# Shaping a minibinder to an antitoxin surface

An arginine projected from a helix of the target, an MbcA/ParS/Xre antitoxin family protein from Oligoflexus, offering both a positive charge and a long stem to pack against. Beside it lay a nonpolar patch bordered by other charged residues. This site was the docking surface for a 64-residue, three-helix minibinder.

Target, possibly one domain of the protein: MPNITAPSINQKERDRILTQAVLKAAGILALSQNDLSQIIGESEATMSRTFQGARTIRERSKEGELAVMLIRAFRSLDAIVGGKEQAIRHWFHTSNRHMGEMVPAELVKSVEGLSHVCAYLDAMRGKI

Starting binder: NDIEELKELIIELGIFYFAPYPNEEDKKFFNSLLRRAKELVKKLGLSPEDPLSIIVKAFEKLYV

Co-folded model of the target and the binder:
Amino acid sequence: MPNITAPSINQKERDRILTQAVLKAAGILALSQNDLSQIIGESEATMSRTFQGARTIRERSKEGELAVMLIRAFRSLDAIVGGKEQAIRHWFHTSNRHMGEMVPAELVKSVEGLSHVCAYLDAMRGKI
Amino acid sequence: NDIEELKELIIELGIFYFAPYPNEEDKKFFNSLLRRAKELVKKLGLSPEDPLSIIVKAFEKLYV
Repeated sequence: MPNITAPSINQKERDRILTQAVLKAAGILALSQNDLSQIIGESEATMSRTFQGARTIRERSKEGELAVMLIRAFRSLDAIVGGKEQAIRHWFHTSNRHMGEMVPAELVKSVEGLSHVCAYLDAMRGKI
Repeated sequence: NDIEELKELIIELGIFYFAPYPNEEDKKFFNSLLRRAKELVKKLGLSPEDPLSIIVKAFEKLYV
């Protein structure tokens, strides 16, 4: 019987793509290696190896779940501001009243704060 | 330079792959990136078994 399924990405390749995606998103958000390590719950040494390409973030892990959440926050913000990287950086590093006068870049360093930023940006993106 | 452009497109597509959104602007932008990535796969003559070809094919499944 003919098999019409297209090739699928194996888990190892998914981990590599996830890692590159979150590193790119973090770069646009102007998050340092130390910032990202705090966000996804890795040591600075482990994150350094990840930036060097010596390690991938595993999608099926707590680190991976947090990385996906950061990518979601980035994607929503990017859509809201139309891809303008300066606007992305400004919003993410500026306190605002919708975040309880807190800075989103600091909020995302806790699971609760990351979840809040992600939910807020998702809601803002979905408004007419 | 084509191979470097393809690798960068895959990273950008990966951001949508892990955080897909259903609005029409996201779909149009994703599809424009995907169209360019498919063009580069063809231009570079990559076999269907090439890791980059497999990745681009998987991205086609994410949106129509």

All structures were computer models, and all effects on binding were predicted from those models rather than measured.

The arginine was the target's Arg75, which met the binder's Ile15, Phe16, Ala19 and Asp26. The binder's first helix also ran past the target's Ile17, Ala21 and Lys24, while its third helix covered the target's Ile9. Each design below was compared with the parent, meaning the best design up to that point.

## Design 1: I11L

After I11L, the binder was predicted to hold the target far more loosely than the parent did. Ile11, in the binder's first helix, had rested against the target's Gln20 and Lys24; with leucine, no reliable complex emerged. The two side chains are isomers, so shape probably mattered more than hydrophobicity. Ile11 stayed.

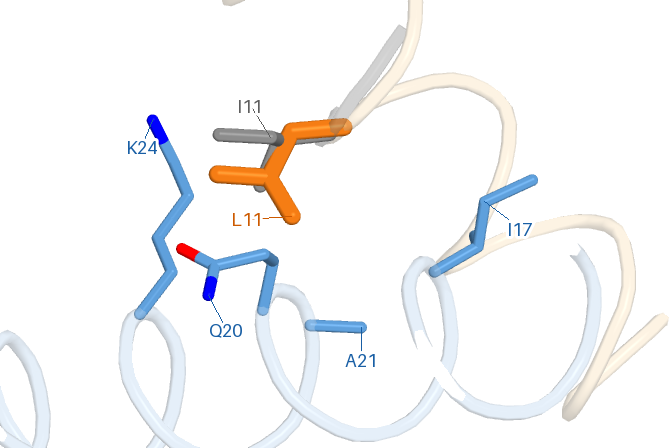
I11L beside the target's Ile17, Gln20, Ala21 and Lys24, with the old side chain gray, the new one orange and target residues blue. Each close-up shows one of several predicted models, with close polar atoms joined by dashes; the text follows the consensus of the predictions, so the two can differ.

## Design 2: F16Q

Predicted affinity after F16Q was essentially unchanged. Glutamine lay against the target's Arg75 as phenylalanine had, and the backbone of the binder's Ala19 and Pro20 gained hydrogen bonds to that arginine. An aromatic ring therefore seemed dispensable here, but the replacement was not adopted.

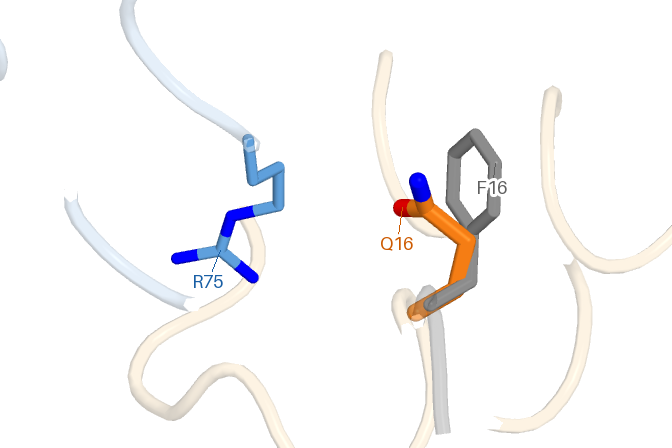
F16Q beside the target's Arg75.

## Design 3: F59E

Variant F59E had a much lower predicted affinity than the parent. Phe59, in the binder's third helix, had covered the target's Ile17, and the glutamate variant could not be docked with confidence. A charge is a poor partner for isoleucine, and losing the ring may also have loosened the binder's own core. Phe59 stayed.

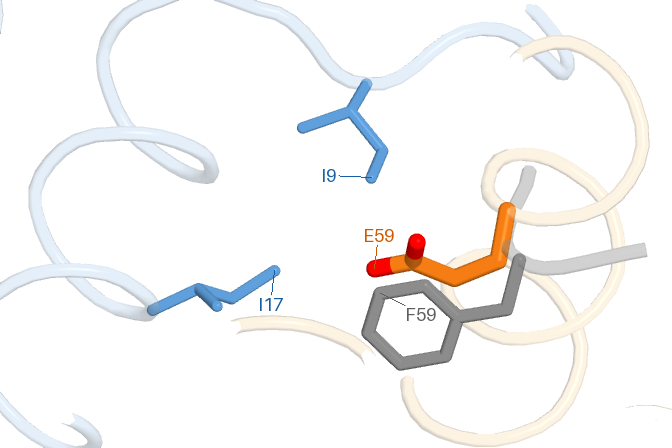
F59E near the target's Ile9 and Ile17.

## Design 4: I15L

After I15L, the binder was predicted to grip the target more tightly. Leucine kept the first helix's contacts with the target's Ala21, Lys24 and Phe74, but exchanged Arg75 for Ile71. Branching one carbon farther from the backbone apparently let it reach a more nonpolar partner. This design became the parent.

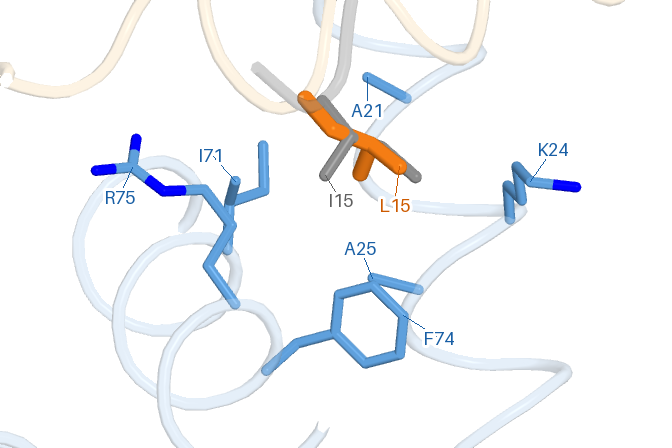
I15L among the target's Ala21, Lys24, Ile71, Phe74 and Arg75.

## Design 5: F18V, P20E and D26E

Predicted affinity after F18V, P20E and D26E fell sharply, and the model found no convincing pose. The binder's Phe18 had touched the target's Arg14, Ile17, Leu18 and Glu59, Pro20 had grazed Arg75, and Asp26 had paired with Arg75 and Arg125. Shrinking the ring, freeing the loop or lengthening the acid could each have been responsible. None was kept.

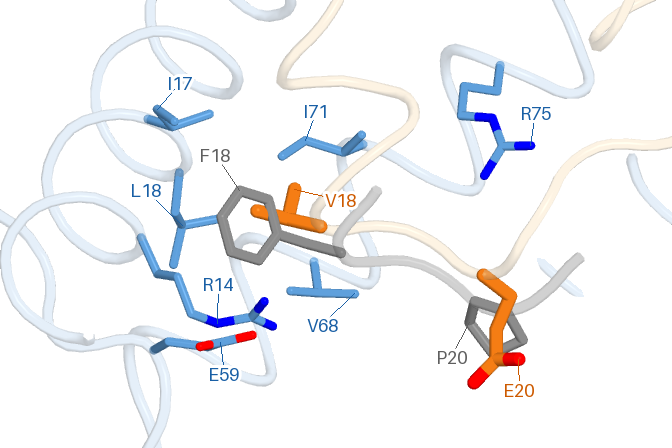
F18V and P20E near the target's Arg14, Ile17, Leu18, Glu59 and Arg75.

## Design 6: I11F

Variant I11F ranked far below the parent in predicted affinity. Isoleucine's packing against the target's Gln20 and Lys24 gave way to an unresolved interface. Since leucine had also fared badly, bulk alone was an unlikely explanation; the position seemed to need isoleucine's particular shape. The parent stood.

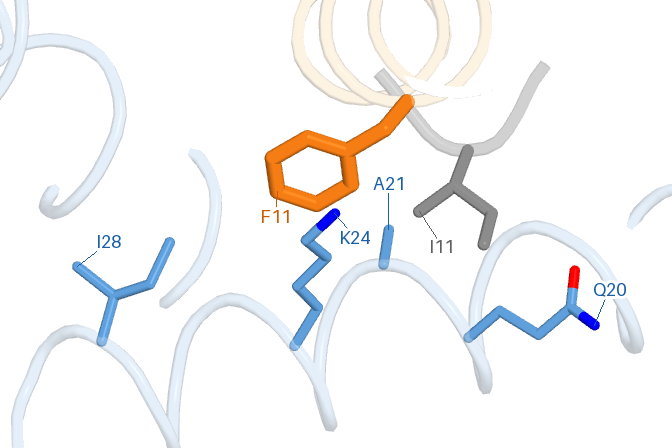
I11F beside the target's Gln20, Ala21, Lys24 and Ile28.

## Design 7: D26R

After D26R, the binder was expected to hold on far more weakly. Asp26, in its second helix, had formed salt bridges with the target's Arg75 and Arg125, and the variant had no dependable pose. A third arginine would plausibly turn attraction into repulsion. Aspartate was retained.

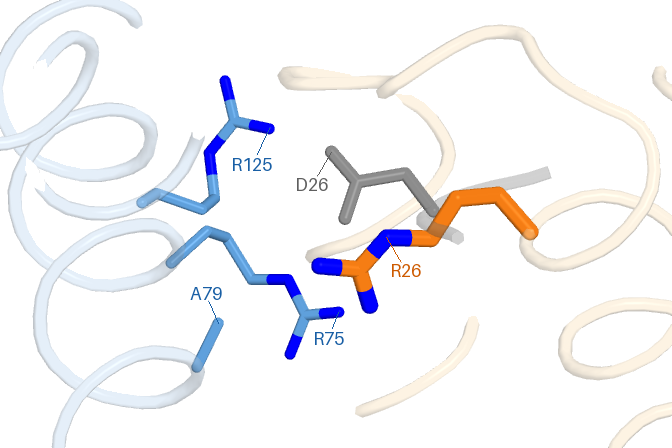
D26R near the target's Arg75, Ala79 and Arg125.

## Design 8: F18Y, A19S and E25L

Predicted affinity after F18Y, A19S and E25L was greatly reduced. The binder's Tyr18 hydrogen-bonded to the target's Glu59 but lacked phenylalanine's contacts with Arg14 and Ile17. Ser19 pressed against the target's Arg75, which alanine had only brushed, and Leu25 gave up a salt bridge to Arg125. Crowding in the loop or the lost charge pair may have contributed, but the effects could not be separated. The set was discarded.

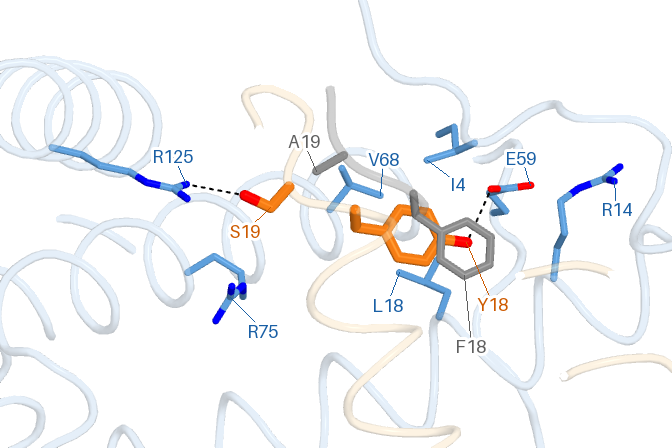
F18Y and A19S near the target's Arg14, Leu18, Glu59, Val68 and Arg75.

## Design 9: P22W

Variant P22W had a lower predicted affinity than the parent. Neither proline nor tryptophan at this binder loop position touched the target consistently, so the contacts did not explain the decline. Proline may have helped set the loop's shape, and it stayed.

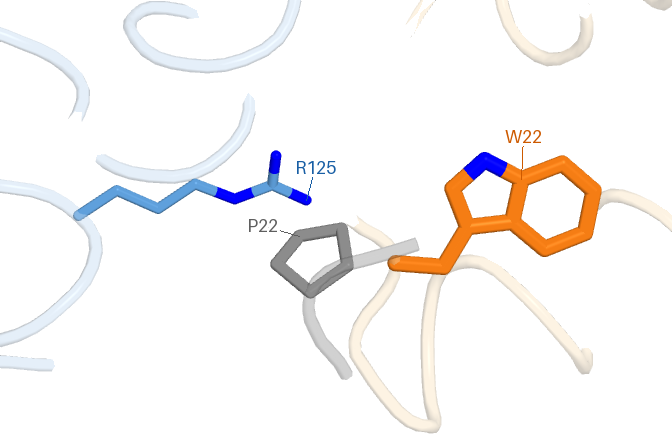
P22W near the target's Arg125, with the old binder superimposed on the new pose.

## Design 10: A19G

After A19G, the binder was predicted to hold the target far more tightly. Ala19, just past the first helix, had brushed the target's Val68 and Arg75; glycine lightly touched Ile71, Arg72 and Arg75. The telling changes were next door, where the binder's Phe18 exchanged the target's Arg14 for Ile71, Pro20 reached Arg72, and Tyr17 reached Ile9.

Glycine has no side chain and allows backbone angles that other residues resist, so it probably let this turn settle closer to the target. This design became the parent.

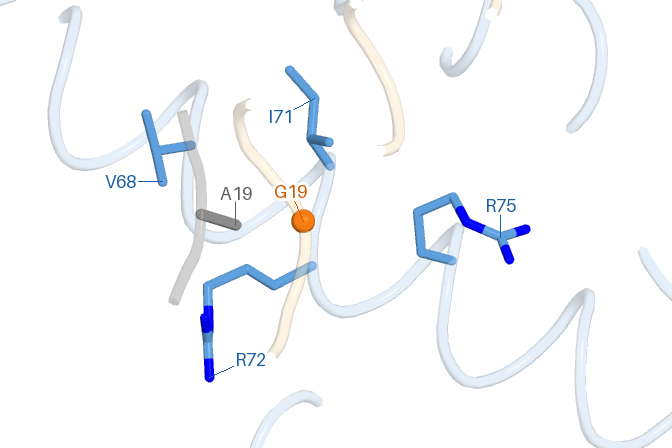
A19G beside the target's Val68, Ile71, Arg72 and Arg75.

## Design 11: I11H

Predicted affinity after I11H dropped steeply. Histidine still touched the target's Gln20 but missed Lys24, while the binder's Ile10 and Ile55 lost the target's Ile17 and Glu13, respectively. Like leucine and phenylalanine, histidine lacks a branch next to the backbone, which may have helped seat the helix. Ile11 again stayed.

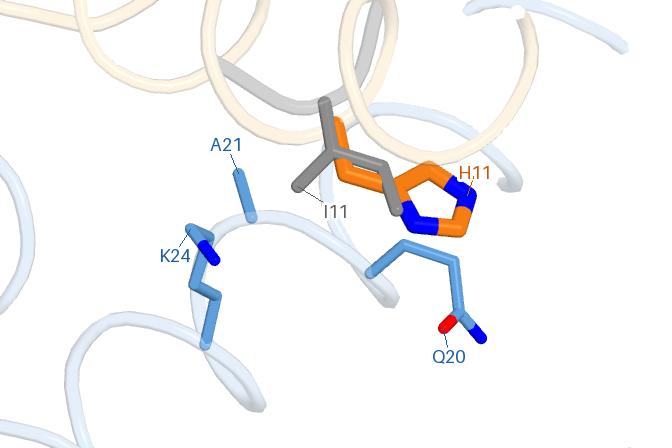
I11H beside the target's Gln20, Ala21 and Lys24.

## Design 12: K57A

Variant K57A was similar to the parent in predicted affinity. This position in the binder's third helix made no lasting target contact as either lysine or alanine, consistent with the indifferent result. The parent was unchanged.

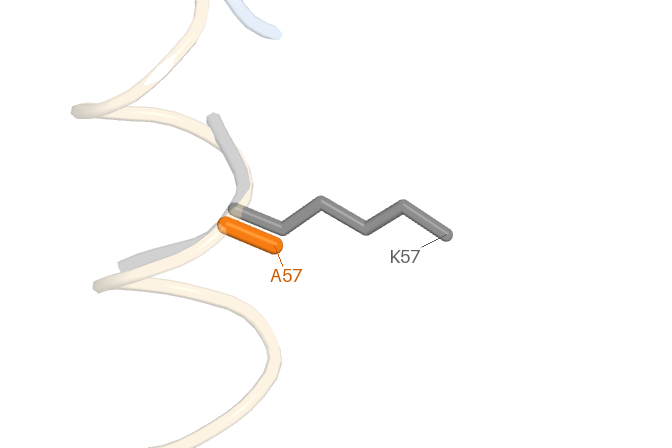
K57A, with no target residue close enough to be drawn.

## Design 13: K61R

After K61R, the binder was predicted to hold on about as tightly as the parent did. Lysine, late in the third helix, had skimmed the target's Asn3, whereas arginine leaned on Pro7. Exchanging one peripheral contact for another, at the same charge, apparently mattered little. It was not carried forward.

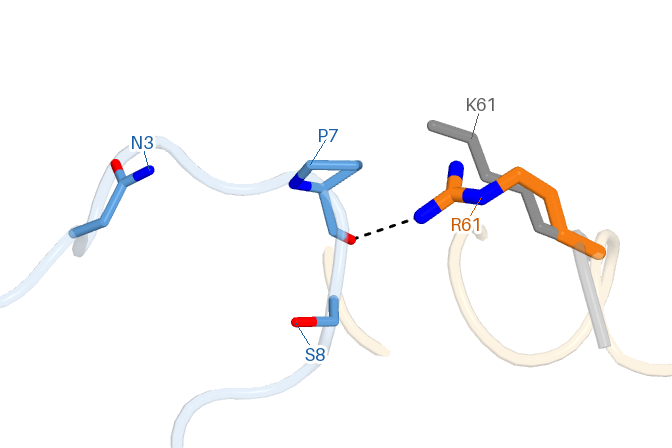
K61R near the target's Asn3, Pro7 and Ser8.

## Design 14: F18Y, Y21E and N23T

Predicted affinity after F18Y, Y21E and N23T improved. The binder's Tyr18 kept phenylalanine's packing on the target's Ile17, Leu18, Glu59 and Ile71, added Val68, and hydrogen-bonded to Glu59 and the backbone of Arg14. In the binder's loop, Glu21 preserved a backbone hydrogen bond to the target's Arg125, and Thr23 packed where asparagine had only grazed that arginine. The binder's Asp26, however, lost its salt bridge to it.

Tyrosine suits a nonpolar pocket with a polar rim, and an acid suits the neighborhood of an arginine, but no single replacement could be credited. F18Y had also appeared in the much poorer Design 8, with different companions and without Gly19. All three replacements entered the new parent.

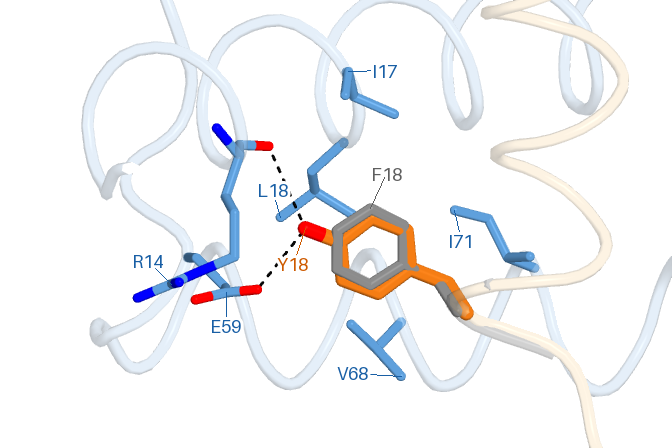
F18Y among the target's Arg14, Ile17, Leu18, Glu59, Val68 and Ile71.

## Design 15: E12D, L15W and E21S

The variant with E12D, L15W and E21S had a lower predicted affinity than the parent. The binder's Asp12 turned a packing contact with the target's Lys24 into a salt bridge, and Ser21 kept the backbone bond to Arg125. Trp15 hydrogen-bonded to the backbone of the target's Ala21 and reached Ile28 and Arg75, but lost Ile71. The large ring may have fitted poorly, although the other replacements could share the blame. None was adopted.

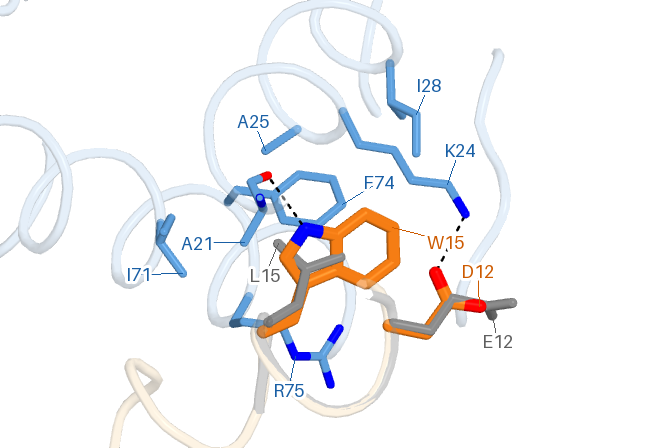
L15W and E12D near the target's Ala21, Lys24, Ile28, Ile71, Phe74 and Arg75.

## Design 16: L15I, Y18F and A58G

After L15I, Y18F and A58G, the binder was predicted to hold the target more loosely. Its Ile15 again touched the target's Arg75 instead of Ile71, and Phe18 lacked tyrosine's hydrogen bonds. Gly58 only skirted the target's Ile9, on which alanine had rested. The decline agreed with Design 4, but could not be assigned to one replacement. The parent stood.

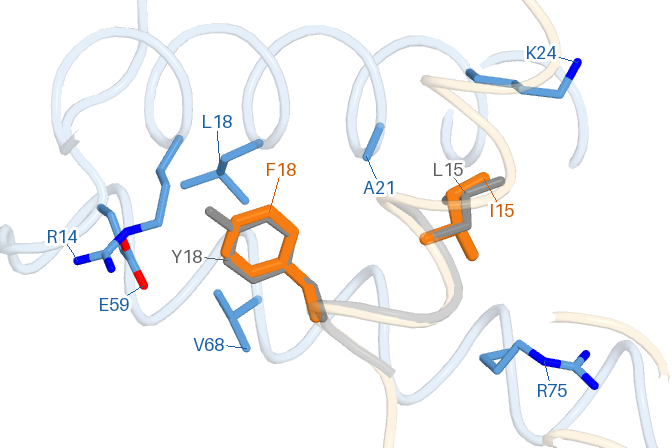
Y18F and L15I near the target's Arg14, Leu18, Ala21, Lys24, Glu59 and Arg75.

## Design 17: P48A, P51K and K57A

Predicted affinity after P48A, P51K and K57A was about the same. Binder positions 48 and 57 remained out of steady contact. Lys51, in the third helix, formed a salt bridge with the target's Glu13, which proline had scarcely reached. Exposed charge pairs compete with water, perhaps explaining the absence of a net gain. The set was not kept.

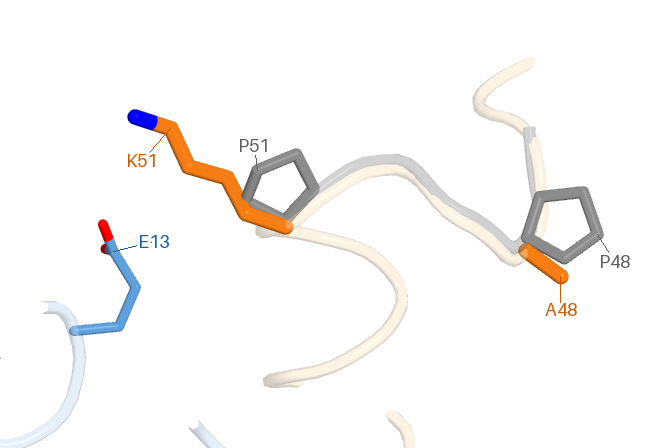
P51K and P48A, with the target's Glu13.

## Design 18: A58N

Variant A58N roughly matched the parent in predicted affinity. Asparagine kept alanine's contact with the target's Ile9, added Ser8 and hydrogen-bonded to the backbone of Pro7, while the binder's Ile10 lost the target's Ile17. These changes may have offset one another, and Ala58 stayed.

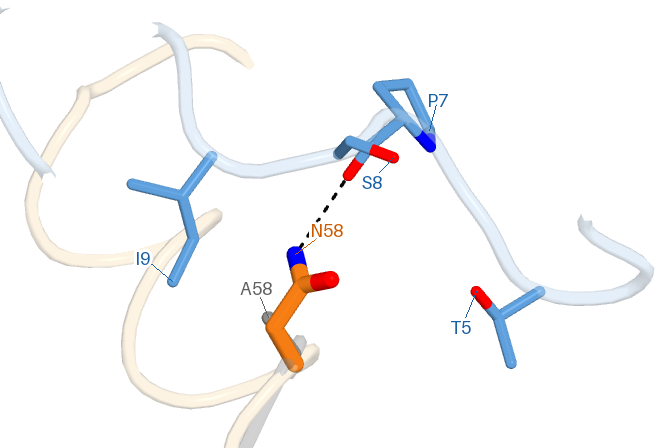
A58N beside the target's Thr5, Pro7, Ser8 and Ile9.

## The resulting binder

Design 14 was the best overall, carrying I15L, F18Y, A19G, Y21E and N23T. Its interface was modelled with confidence, and its predicted binding was far better than that of the starting design.

Final binder: NDIEELKELIIELGLFYYGPEPTEEDKKFFNSLLRRAKELVKKLGLSPEDPLSIIVKAFEKLYV

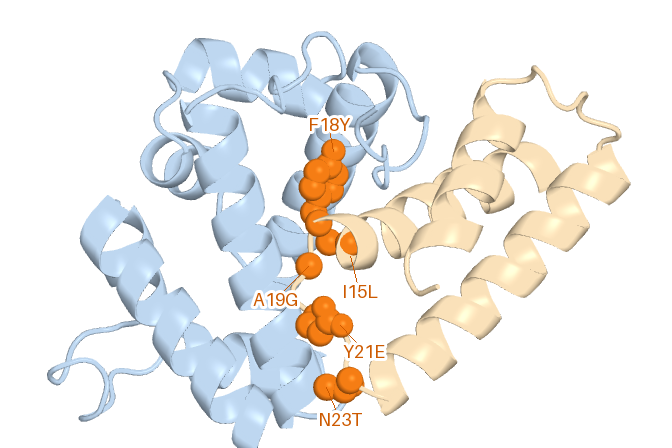
The whole final complex, with the target pale blue, the binder pale orange and side chains that differ from the start shown as orange spheres.

## What the predictions favored

The predictions favored a closely fitted first helix. The binder needed isoleucine at position 11 against the target's Gln20 and Lys24, and did best with leucine at 15, reaching Ile71 and Phe74. An aromatic ring at binder position 18 occupied the pocket between the target's Ile17, Leu18 and Ile71; the best design used tyrosine, which also bonded to Glu59, though its benefit was never isolated.

Beyond that helix, the models preferred glycine at binder position 19, proline at 22 and aspartate at 26, facing the target's Arg75. They also favored keeping the third helix nonpolar where the binder's Ile55 and Phe59 lay by the target's Ile9 and Ile17.

The changes to avoid were reshaping Ile11, putting a side chain at 19, a positive charge at 26 or an acid at 59. Extra polar contacts around the edge, as from binder positions 16, 51 and 58, brought no clear predicted gain.